The target, a HotDog ACOT-type domain-containing protein: MGAISDETGKEQRKAMKKVEDSRTEQVYVIRSQHINPQGRLFGGYLMQWIDEMAGIVSRRHCGKMVTTASIDNLNFKAGAYQNDMVVLVGRMTYVGRTSMEVRVDTYVEDYRGNRRSINRAYLVMVAVDEEGIPVEVPGLLMETEAEHAEWAGGEKRYLLRKQRRAEGY

The starting design, a 79-residue minibinder: SNDITVDILFAKRAFGRKAYLAIIDLNTGESKFALARFPKSMSKSTMRRKSIKLAEKFIRQFPGSEDAKVTYNFPGLDR

Folding the sequences together gives this model.
């Protein structure tokens, strides 16, 4: 699927980008400065890394500056500890007109290379121009059944977020 | 009653500053994440105060939170 241009020269309005085009993986080694007084990875660092991953994925998708509009999260009991490797995997799940949803999975990898999931977060990113005004983003090309399922979930979360905003949440 | 931790990190960004909040109920393992944004000109003390107020809003969403022991953690400021 190639880019679509209209007669006005809006080359990226109808562009379609694959989920895999923006999928990103990043690894952090947990050191003593990352540990909170309770002996776990400080949640503020984890949150920052998740936000930054969503920024990377969404920027790769749209080619524009991005800002975080909201963060939804799943509740996990698992933590991360000193000398763990924390792995973040980000991918696009759903695209609106100017908005993008990014799923960020967080894993802990032990010395033997085994990974356990400790978090899954969904972030809504908005593409913006130099003045912070929302701009349109390319569509999402889904190539697998799993990606179609992620889109369906993303659409459901999008509608739920709209409902919460209308109710003042 | 529950023990709750609030991990707060401040970061500078192009359009201002952010606070990243992770609010964790240590008894259930349930967590909530929140993001706050502040103007570039806002002082650290004001950002800290406003971030704590935001955290209190999320803390109230945990069952039994009215009796909770709450600990606030800041990187580089936790001592």
């Amino acid at each position: 699927m190639g880019a679509i241009s209209d007669e006005t020269g809006k080359e990226q309005r109808k562009a379609m980008k694959k989920v895999e085009d923006s999928r990103t993986e990043q690894v952090y080694v947990i050191r003593s400065q990352h540990i909170n007084p309770q002996g776990r990875l400080f949640g503020g660092y984890l949150m920052q890394w998740i936000d930054e991953m969503a920024g990377i994925v969404s920027r790769r998708h749209c080619g524009k500056m991005v800002t975080t509009a909201s963060i939804d999260n799943l509740n996990f009991k698992a933590g991360a500890y000193q000398n763990d490797m924390v792995v973040l995997v980000g991918r696009m799940t759903y695209v609106g007109r100017t908005s993008m949803e990014v799923r960020v999975d967080t894993y802990v990898e032990d010395y033997r290379g085994n990974r356990r999931s400790i978090n899954r977060a969904y972030l809504v990113m908005v593409a913006v121009d130099e003045e912070g005004i929302p701009v349109e983003v390319p569509g999402l090309l889904m190539e697998t059944e799993a990606e179609h399922a992620e889109w369906a979930g993303g659409e459901k979360r999008y509608l739920l977020r709209k409902q919460r905003r209308a109710e003042g949440y | 009653s529950n023990d709750i931790t609030v991990d707060i990190l401040f970061a500078k960004r192009a359009f201002g500053r952010k606070a990243y909040l992770a609010i964790i109920d240590l008894n259930t393992g349930e967590s909530k994440f929140a993001l706050a944004r502040f103007p570039k000109s806002m002082s650290k003390s004001t950002m800290r105060r406003k971030s704590i107020k935001l955290a209190e809003k999320f803390i109230r969403q945990f069952p039994g939170s009215e009796d909770a022991k709450v600990t606030y953690n800041f990187p580089g400021l936790d001592r």

The site on the target included a helix running from Gly43 to Glu52, the loop before it (Asn36, Gln38, Phe42), and strand residues from Thr68 to Phe76. The binder faced it mainly with side chains from four strands. All structures and binding outcomes here were computed, not measured.

Following p.Asn27Thr, the first candidate was predicted to bind about as strongly as the starting design. Neither residue made a lasting contact with the target from this binder loop, which probably explains the indifference. The substitution was not kept.

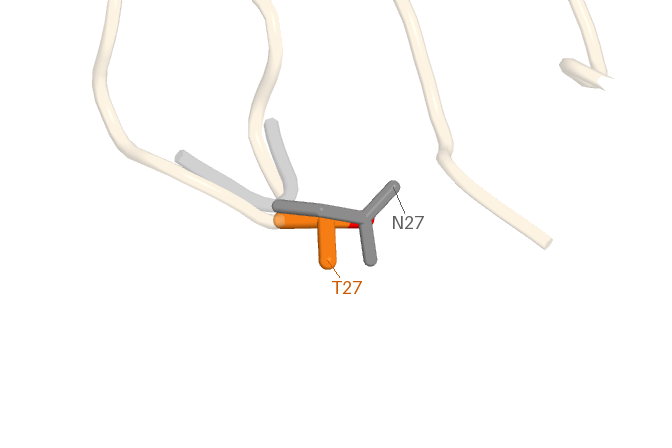
The p.Asn27Thr site, with the old side chain gray and the new one orange; target residues, blue in the close-ups, are too distant to appear here. Only one of the repeated predictions is pictured each time, with dashes for its possible hydrogen bonds; only those that persist from model to model count as bonds in the text.

Carrying p.Asp7Asn, the modeled complex appeared less stable than the starting one. On the binder's first strand, Asp7 had hydrogen-bonded to target Asn36 and the Gly43 backbone, whereas Asn7 only rested against Phe42. Binder Thr5 and Asn73 also lost hold of target Gln38. Gly43 begins a helix, where exposed backbone NH groups welcome a negative charge, so a neutral amide was plausibly a poorer partner. Asp7 stayed.

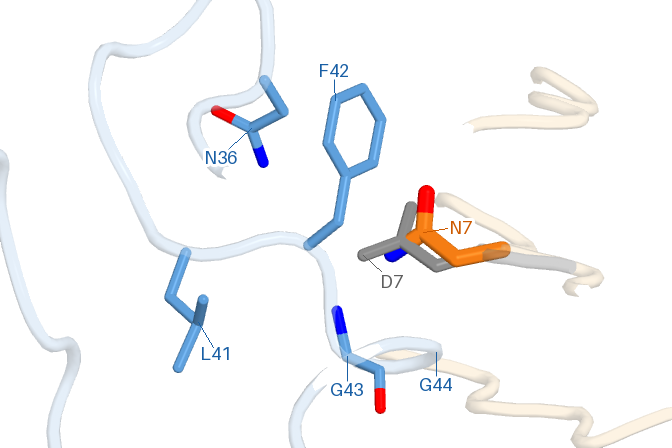
The p.Asp7Asn substitution beside target Asn36, Phe42, Gly43 and Gly44.

Next to be modeled was p.Asp7Pro, which appeared to impair binding and was dropped. Proline still touched target Phe42 but made neither of the aspartate's hydrogen bonds, and nearby binder Leu9 parted from target Gln48. Proline has no polar side-chain group to offer the helix, and its ring generally suits strands poorly.

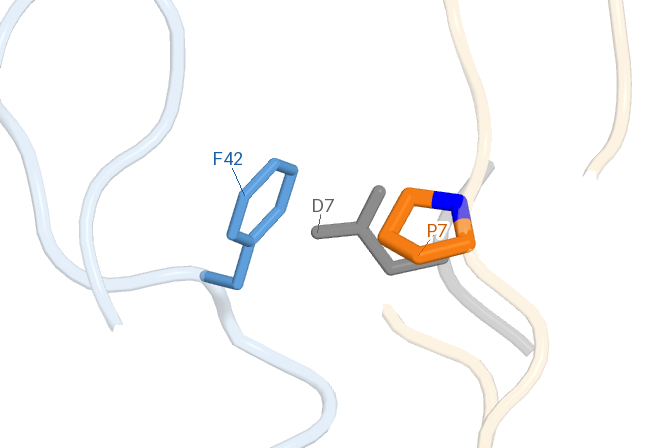
The p.Asp7Pro substitution near target Phe42, with the old binder superimposed on the new pose.

With p.Thr5Lys, the starting design was expected to remain the better binder, and it was retained. Thr5, on the first strand, had lain against target Gln38, while lysine merely grazed Asn36. The hydrogen bonds from binder Asp7 to target Asn36 and from binder Asn73 to target Gln38 also disappeared, suggesting that the long, charged side chain unsettled the fit along this target loop.

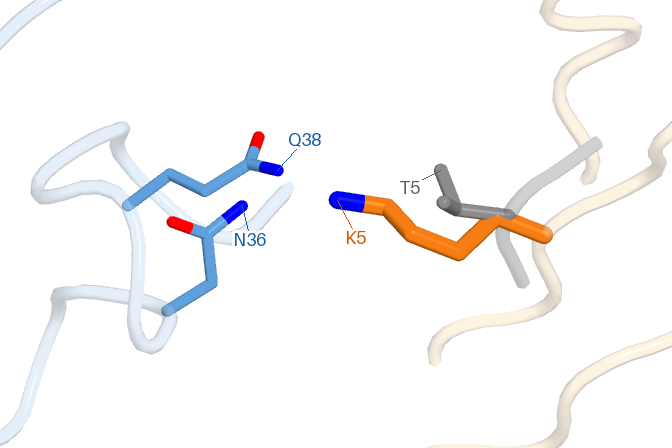
The p.Thr5Lys substitution with target Asn36 and Gln38.

The p.Tyr20Phe candidate was predicted to bind less avidly than the starting design. On the second strand, the ring still met target Met47, Gln48 and Asp51, but removing the hydroxyl removed the hydrogen bond to Asp51. A new salt bridge from binder Arg13 to that aspartate apparently did not compensate. My inference is that a wholly nonpolar group sat poorly beside the acid. Tyr20 stayed.

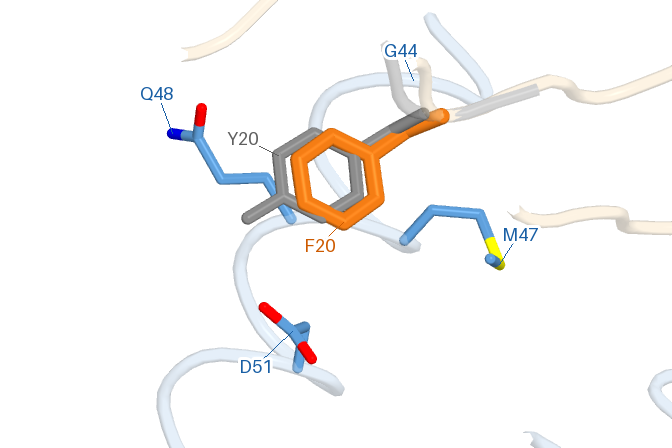
The p.Tyr20Phe substitution among target Gly44, Met47, Gln48 and Asp51.

Following p.Ala22Gly, predicted binding was stronger. Ala22, on the second strand, had pressed against target Gly43; glycine only skimmed Gly43 and Gly44, while binder Phe33 gained contact with target Leu46. Removing the methyl group may have let the sheet settle more comfortably over the start of the helix. This became the best design so far.

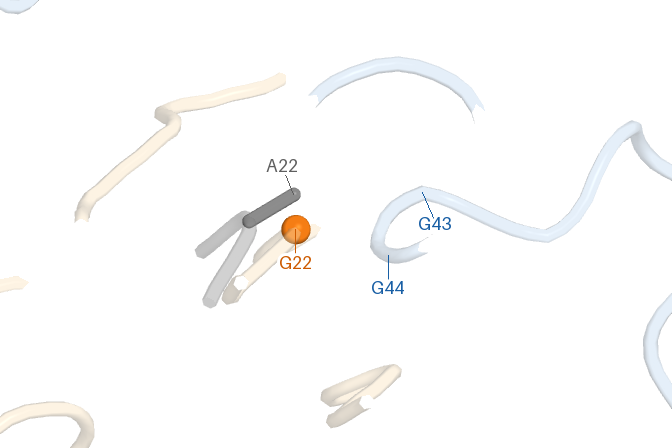
The p.Ala22Gly substitution opposite target Gly43 and Gly44.

Carrying p.Phe33Leu, the modeled complex appeared more stable than the best design so far. On the third strand, leucine preserved the ring's contacts with target Gly43, Leu46, Met47 and Phe76, and it also reached Leu74 and formed a main-chain hydrogen bond with it. The smaller hydrophobic side chain probably let the binder and target strands draw together. Binder Asp7 traded its bond to target Asn36 for one to the Gly44 backbone, and binder Thr5 left target Gln38. Leu33 was carried forward with Gly22.

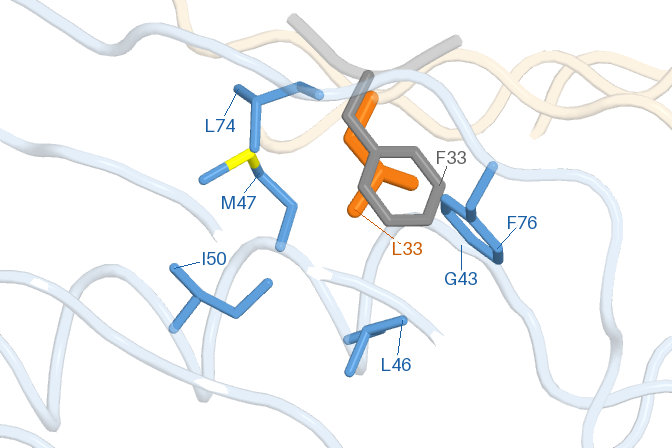
The p.Phe33Leu substitution surrounded by target Leu46, Met47, Ile50, Leu74 and Phe76.

Modeling p.Leu35Met appeared to leave binding essentially unaffected. Leu35, on the third strand, lay against target Thr68 and Ile71, and methionine additionally reached Met47 and Asp51. The extra reach may have been offset by the cost of ordering a flexible chain, or by binder Leu9 losing target Gln48. Leucine was retained.

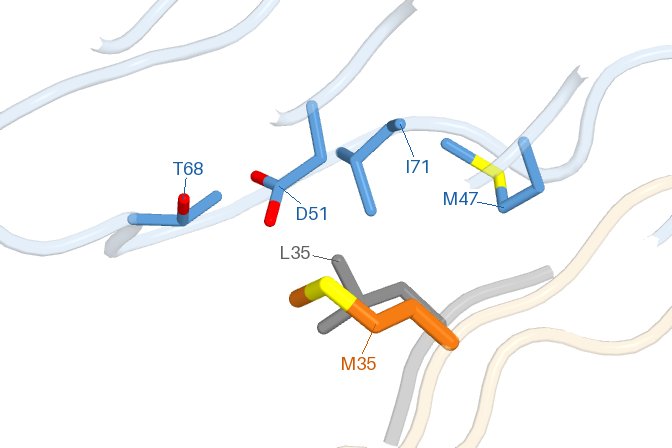
The p.Leu35Met substitution with target Met47, Asp51, Thr68 and Ile71.

Against p.Phe15Arg/p.Leu35Tyr, the best design so far was expected to remain the stronger binder. Phe15, in a binder loop, had covered target Met65, Val128 and Gly132; arginine exchanged these for a hydrogen bond to the Glu130 backbone. Tyr35 touched the same target residues as leucine. Either the lost hydrophobic contact or the added bulk at 35 could have been responsible, and both substitutions were discarded.

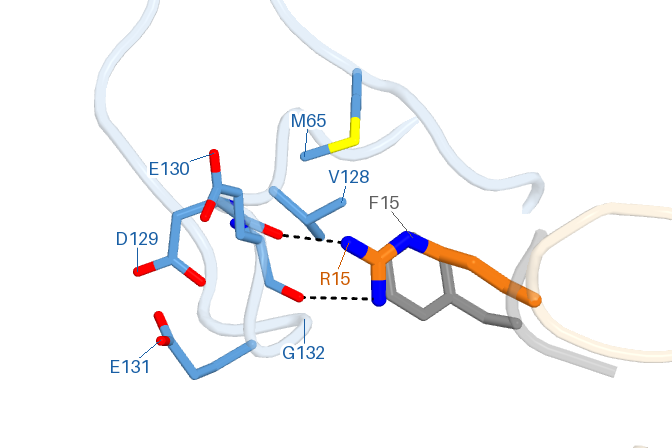
The p.Phe15Arg substitution near target Met65, Val128, Glu130 and Gly132.

The p.Asp7Val/p.Ser31Trp candidate was predicted to bind far less avidly than the best design so far. Valine gave up the hydrogen bonds to the target backbone at Gly43 and Gly44, and binder Asn73 and Pro75 came away from target Phe42. On the third strand, Trp31 lost serine's bond to target Arg40 but kept the main-chain pairing with Phe76 and added contacts with Gly43, Leu46, Lys77 and Ala78. Losing Asp7 fitted the earlier results, though crowding by tryptophan may also have mattered. Neither was kept.

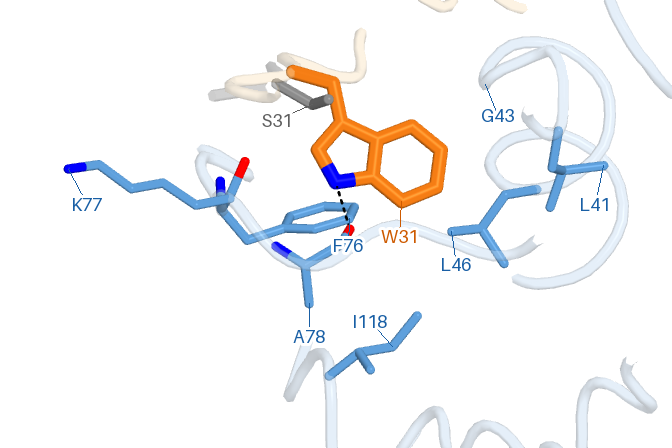
The p.Ser31Trp substitution among target Gly43, Leu46, Phe76, Lys77 and Ala78.

Following p.Asp7Met, computed binding was weaker, so aspartate stayed. Methionine spread across target Phe42, Gly44 and Tyr45 without the hydrogen bonds to the helix backbone, and binder Pro75 lost target Phe42. Hydrophobic contact seemed a poor replacement for a carboxylate at this helix end.

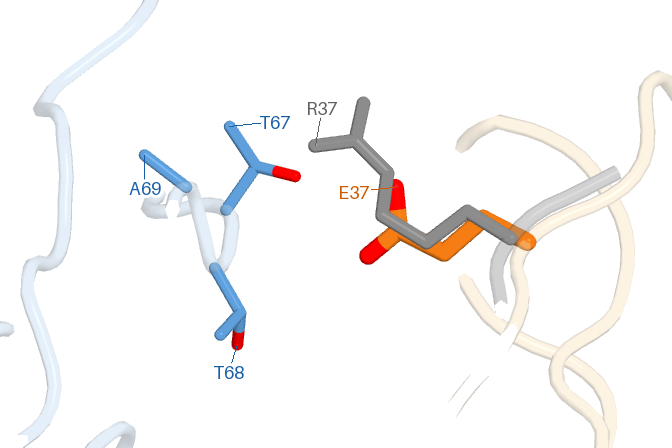
The p.Asp7Met substitution beside target Phe42, Gly43, Gly44 and Tyr45.

Carrying p.Tyr20Ala/p.Leu33Phe, the modeled complex appeared far less stable than the best design so far, and the pair was rejected. Ala20 still touched the target helix but no longer reached Asp51. Restoring Phe33 removed the contact and main-chain hydrogen bond with target Leu74. Single substitutions had already favored tyrosine at 20 and leucine at 33, so both changes probably contributed.

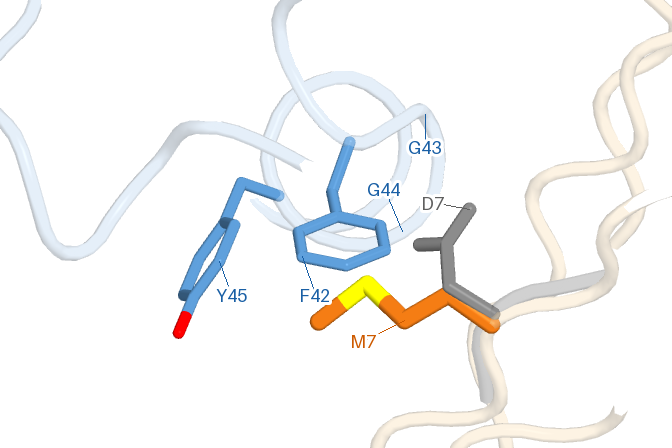
The p.Asp7Met substitution beside target Phe42, Gly43, Gly44 and Tyr45.



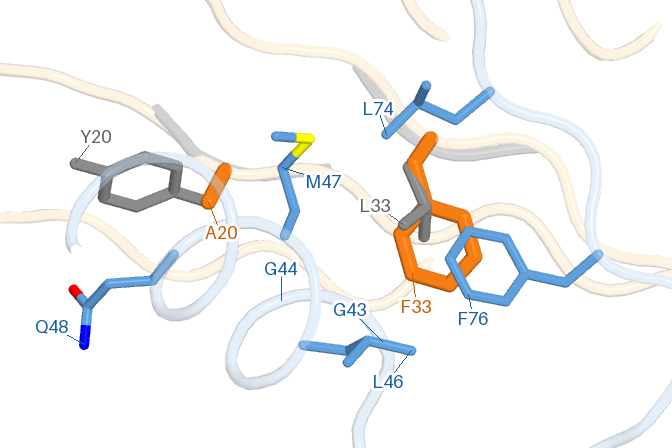
The p.Tyr20Ala/p.Leu33Phe pair with target Leu46, Met47, Gln48, Leu74 and Phe76.

When p.Ser31Ala was modeled, binding appeared about unchanged. Alanine lost the hydrogen bond to target Arg40 but still lay against Phe76 and paired with its backbone. This suggested that the serine hydroxyl added little to the strand pairing. Ser31 remained.

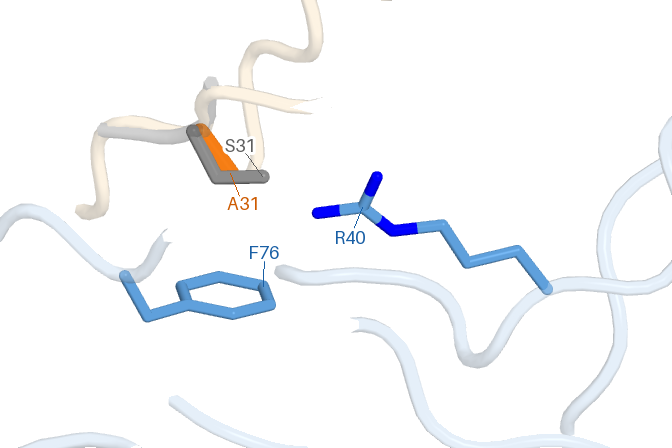
The p.Ser31Ala substitution with target Arg40 and Phe76.

With p.Phe15Tyr/p.Leu33Val, the best design so far was again expected to be the better binder. Tyr15 held on to target Met65 but not Val128 or Gly132. Val33 kept the main-chain bond to target Leu74 yet fell short of Leu46, and binder Ser31 no longer nestled against target Phe76. Hydrophobic contact thinned at both sites, so neither substitution could be blamed alone, and neither was kept.

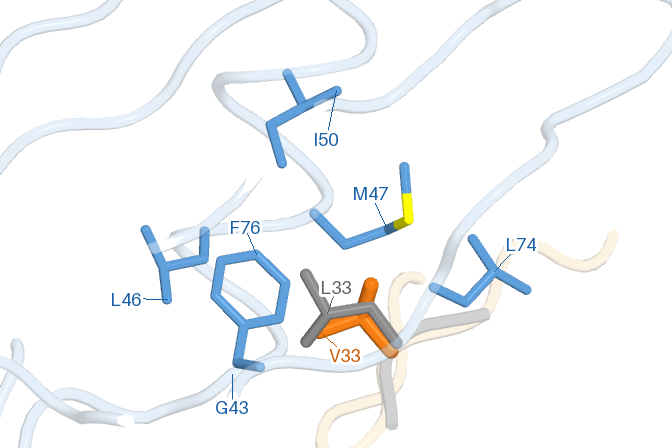
The p.Leu33Val substitution among target Leu46, Met47, Ile50, Leu74 and Phe76.

The p.Asn27Thr/p.Pro75Arg candidate was predicted to bind more avidly than the best design so far, and replaced it. On the fourth strand, Arg75 preserved proline's contacts with target Phe42 and Tyr45 and added hydrogen bonds to the backbone of Gln33 and Ile35. Binder Thr5 regained target Gln38, binder Asp7 switched from target Gly44 back to Asn36, and binder Ile24 and Gly29 lost target Arg40. Thr27 still made no lasting contact and had been neutral alone in the starting design. That pointed to arginine, whose long stem can lie along aromatic rings while its tip reaches backbone carbonyls.

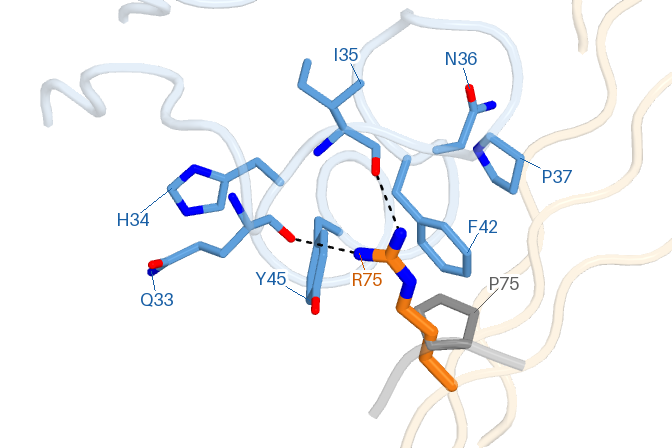
The p.Pro75Arg substitution near target Gln33, Ile35, Phe42 and Tyr45.

Following p.Tyr20Gln/p.Leu26Ser, predicted binding was about as strong as before, and the pair was not adopted. Gln20 touched target Met47 and Gln48 but lost Gly44 and Asp51, while Ser26, in a binder loop, left target Gln38 and only brushed Arg40. The salt bridge from binder Arg13 to target Glu52 also went, as did the contact of binder Phe15 with target Met65. New hydrogen bonds, from binder Thr5 to target Arg40 and from the binder's Leu33 backbone to target Asn73, may have compensated, but the contacts did not fully explain the tie. The bond to Asp51 was evidently dispensable in this setting.

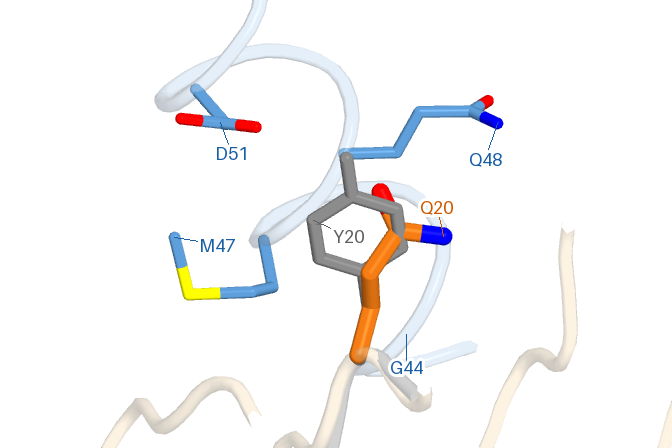
The p.Tyr20Gln substitution with target Gly44, Met47, Gln48 and Asp51.

The best design overall, predicted to bind far better than the start, carried p.Ala22Gly/p.Asn27Thr/p.Phe33Leu/p.Pro75Arg: SNDITVDILFAKRAFGRKAYLGIIDLTTGESKLALARFPKSMSKSTMRRKSIKLAEKFIRQFPGSEDAKVTYNFRGLDR

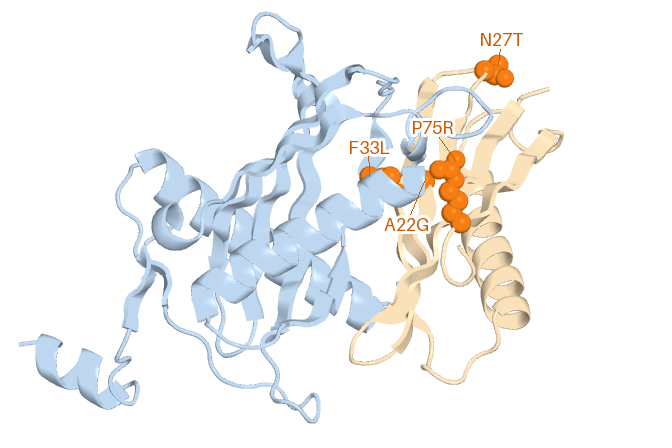
The final complex, with the target pale blue, the binder pale orange and the side chains that differ from the start as orange spheres.

Against the target helix, the predictions favored a binder with aspartate at 7 to meet the backbone at Gly43, glycine at 22 to leave room, and a side chain with a polar tip, such as tyrosine, at 20. Along the target strand they favored leucine at 33, which reached target Leu46 while allowing main-chain pairing with Leu74. At the edges, the preferred design had threonine at 5, phenylalanine at 15 over a hydrophobic patch, and arginine at 75 reaching the target backbone. Alanine at 31 and methionine at 35 were tolerated. So was p.Arg13Tyr/p.Arg37Glu, a candidate tried just before p.Asp7Met and not kept, whose predicted binding held steady despite losing the salt bridge to target Glu52 and the hydrogen bond to the Thr68 backbone.

The predictions argued against replacing Asp7, and against lysine at 5 or phenylalanine at 20 or 33. Less certainly, because they came in pairs, they also disfavored the substitutions that pulled position 15 off its patch or shrank 33 to valine.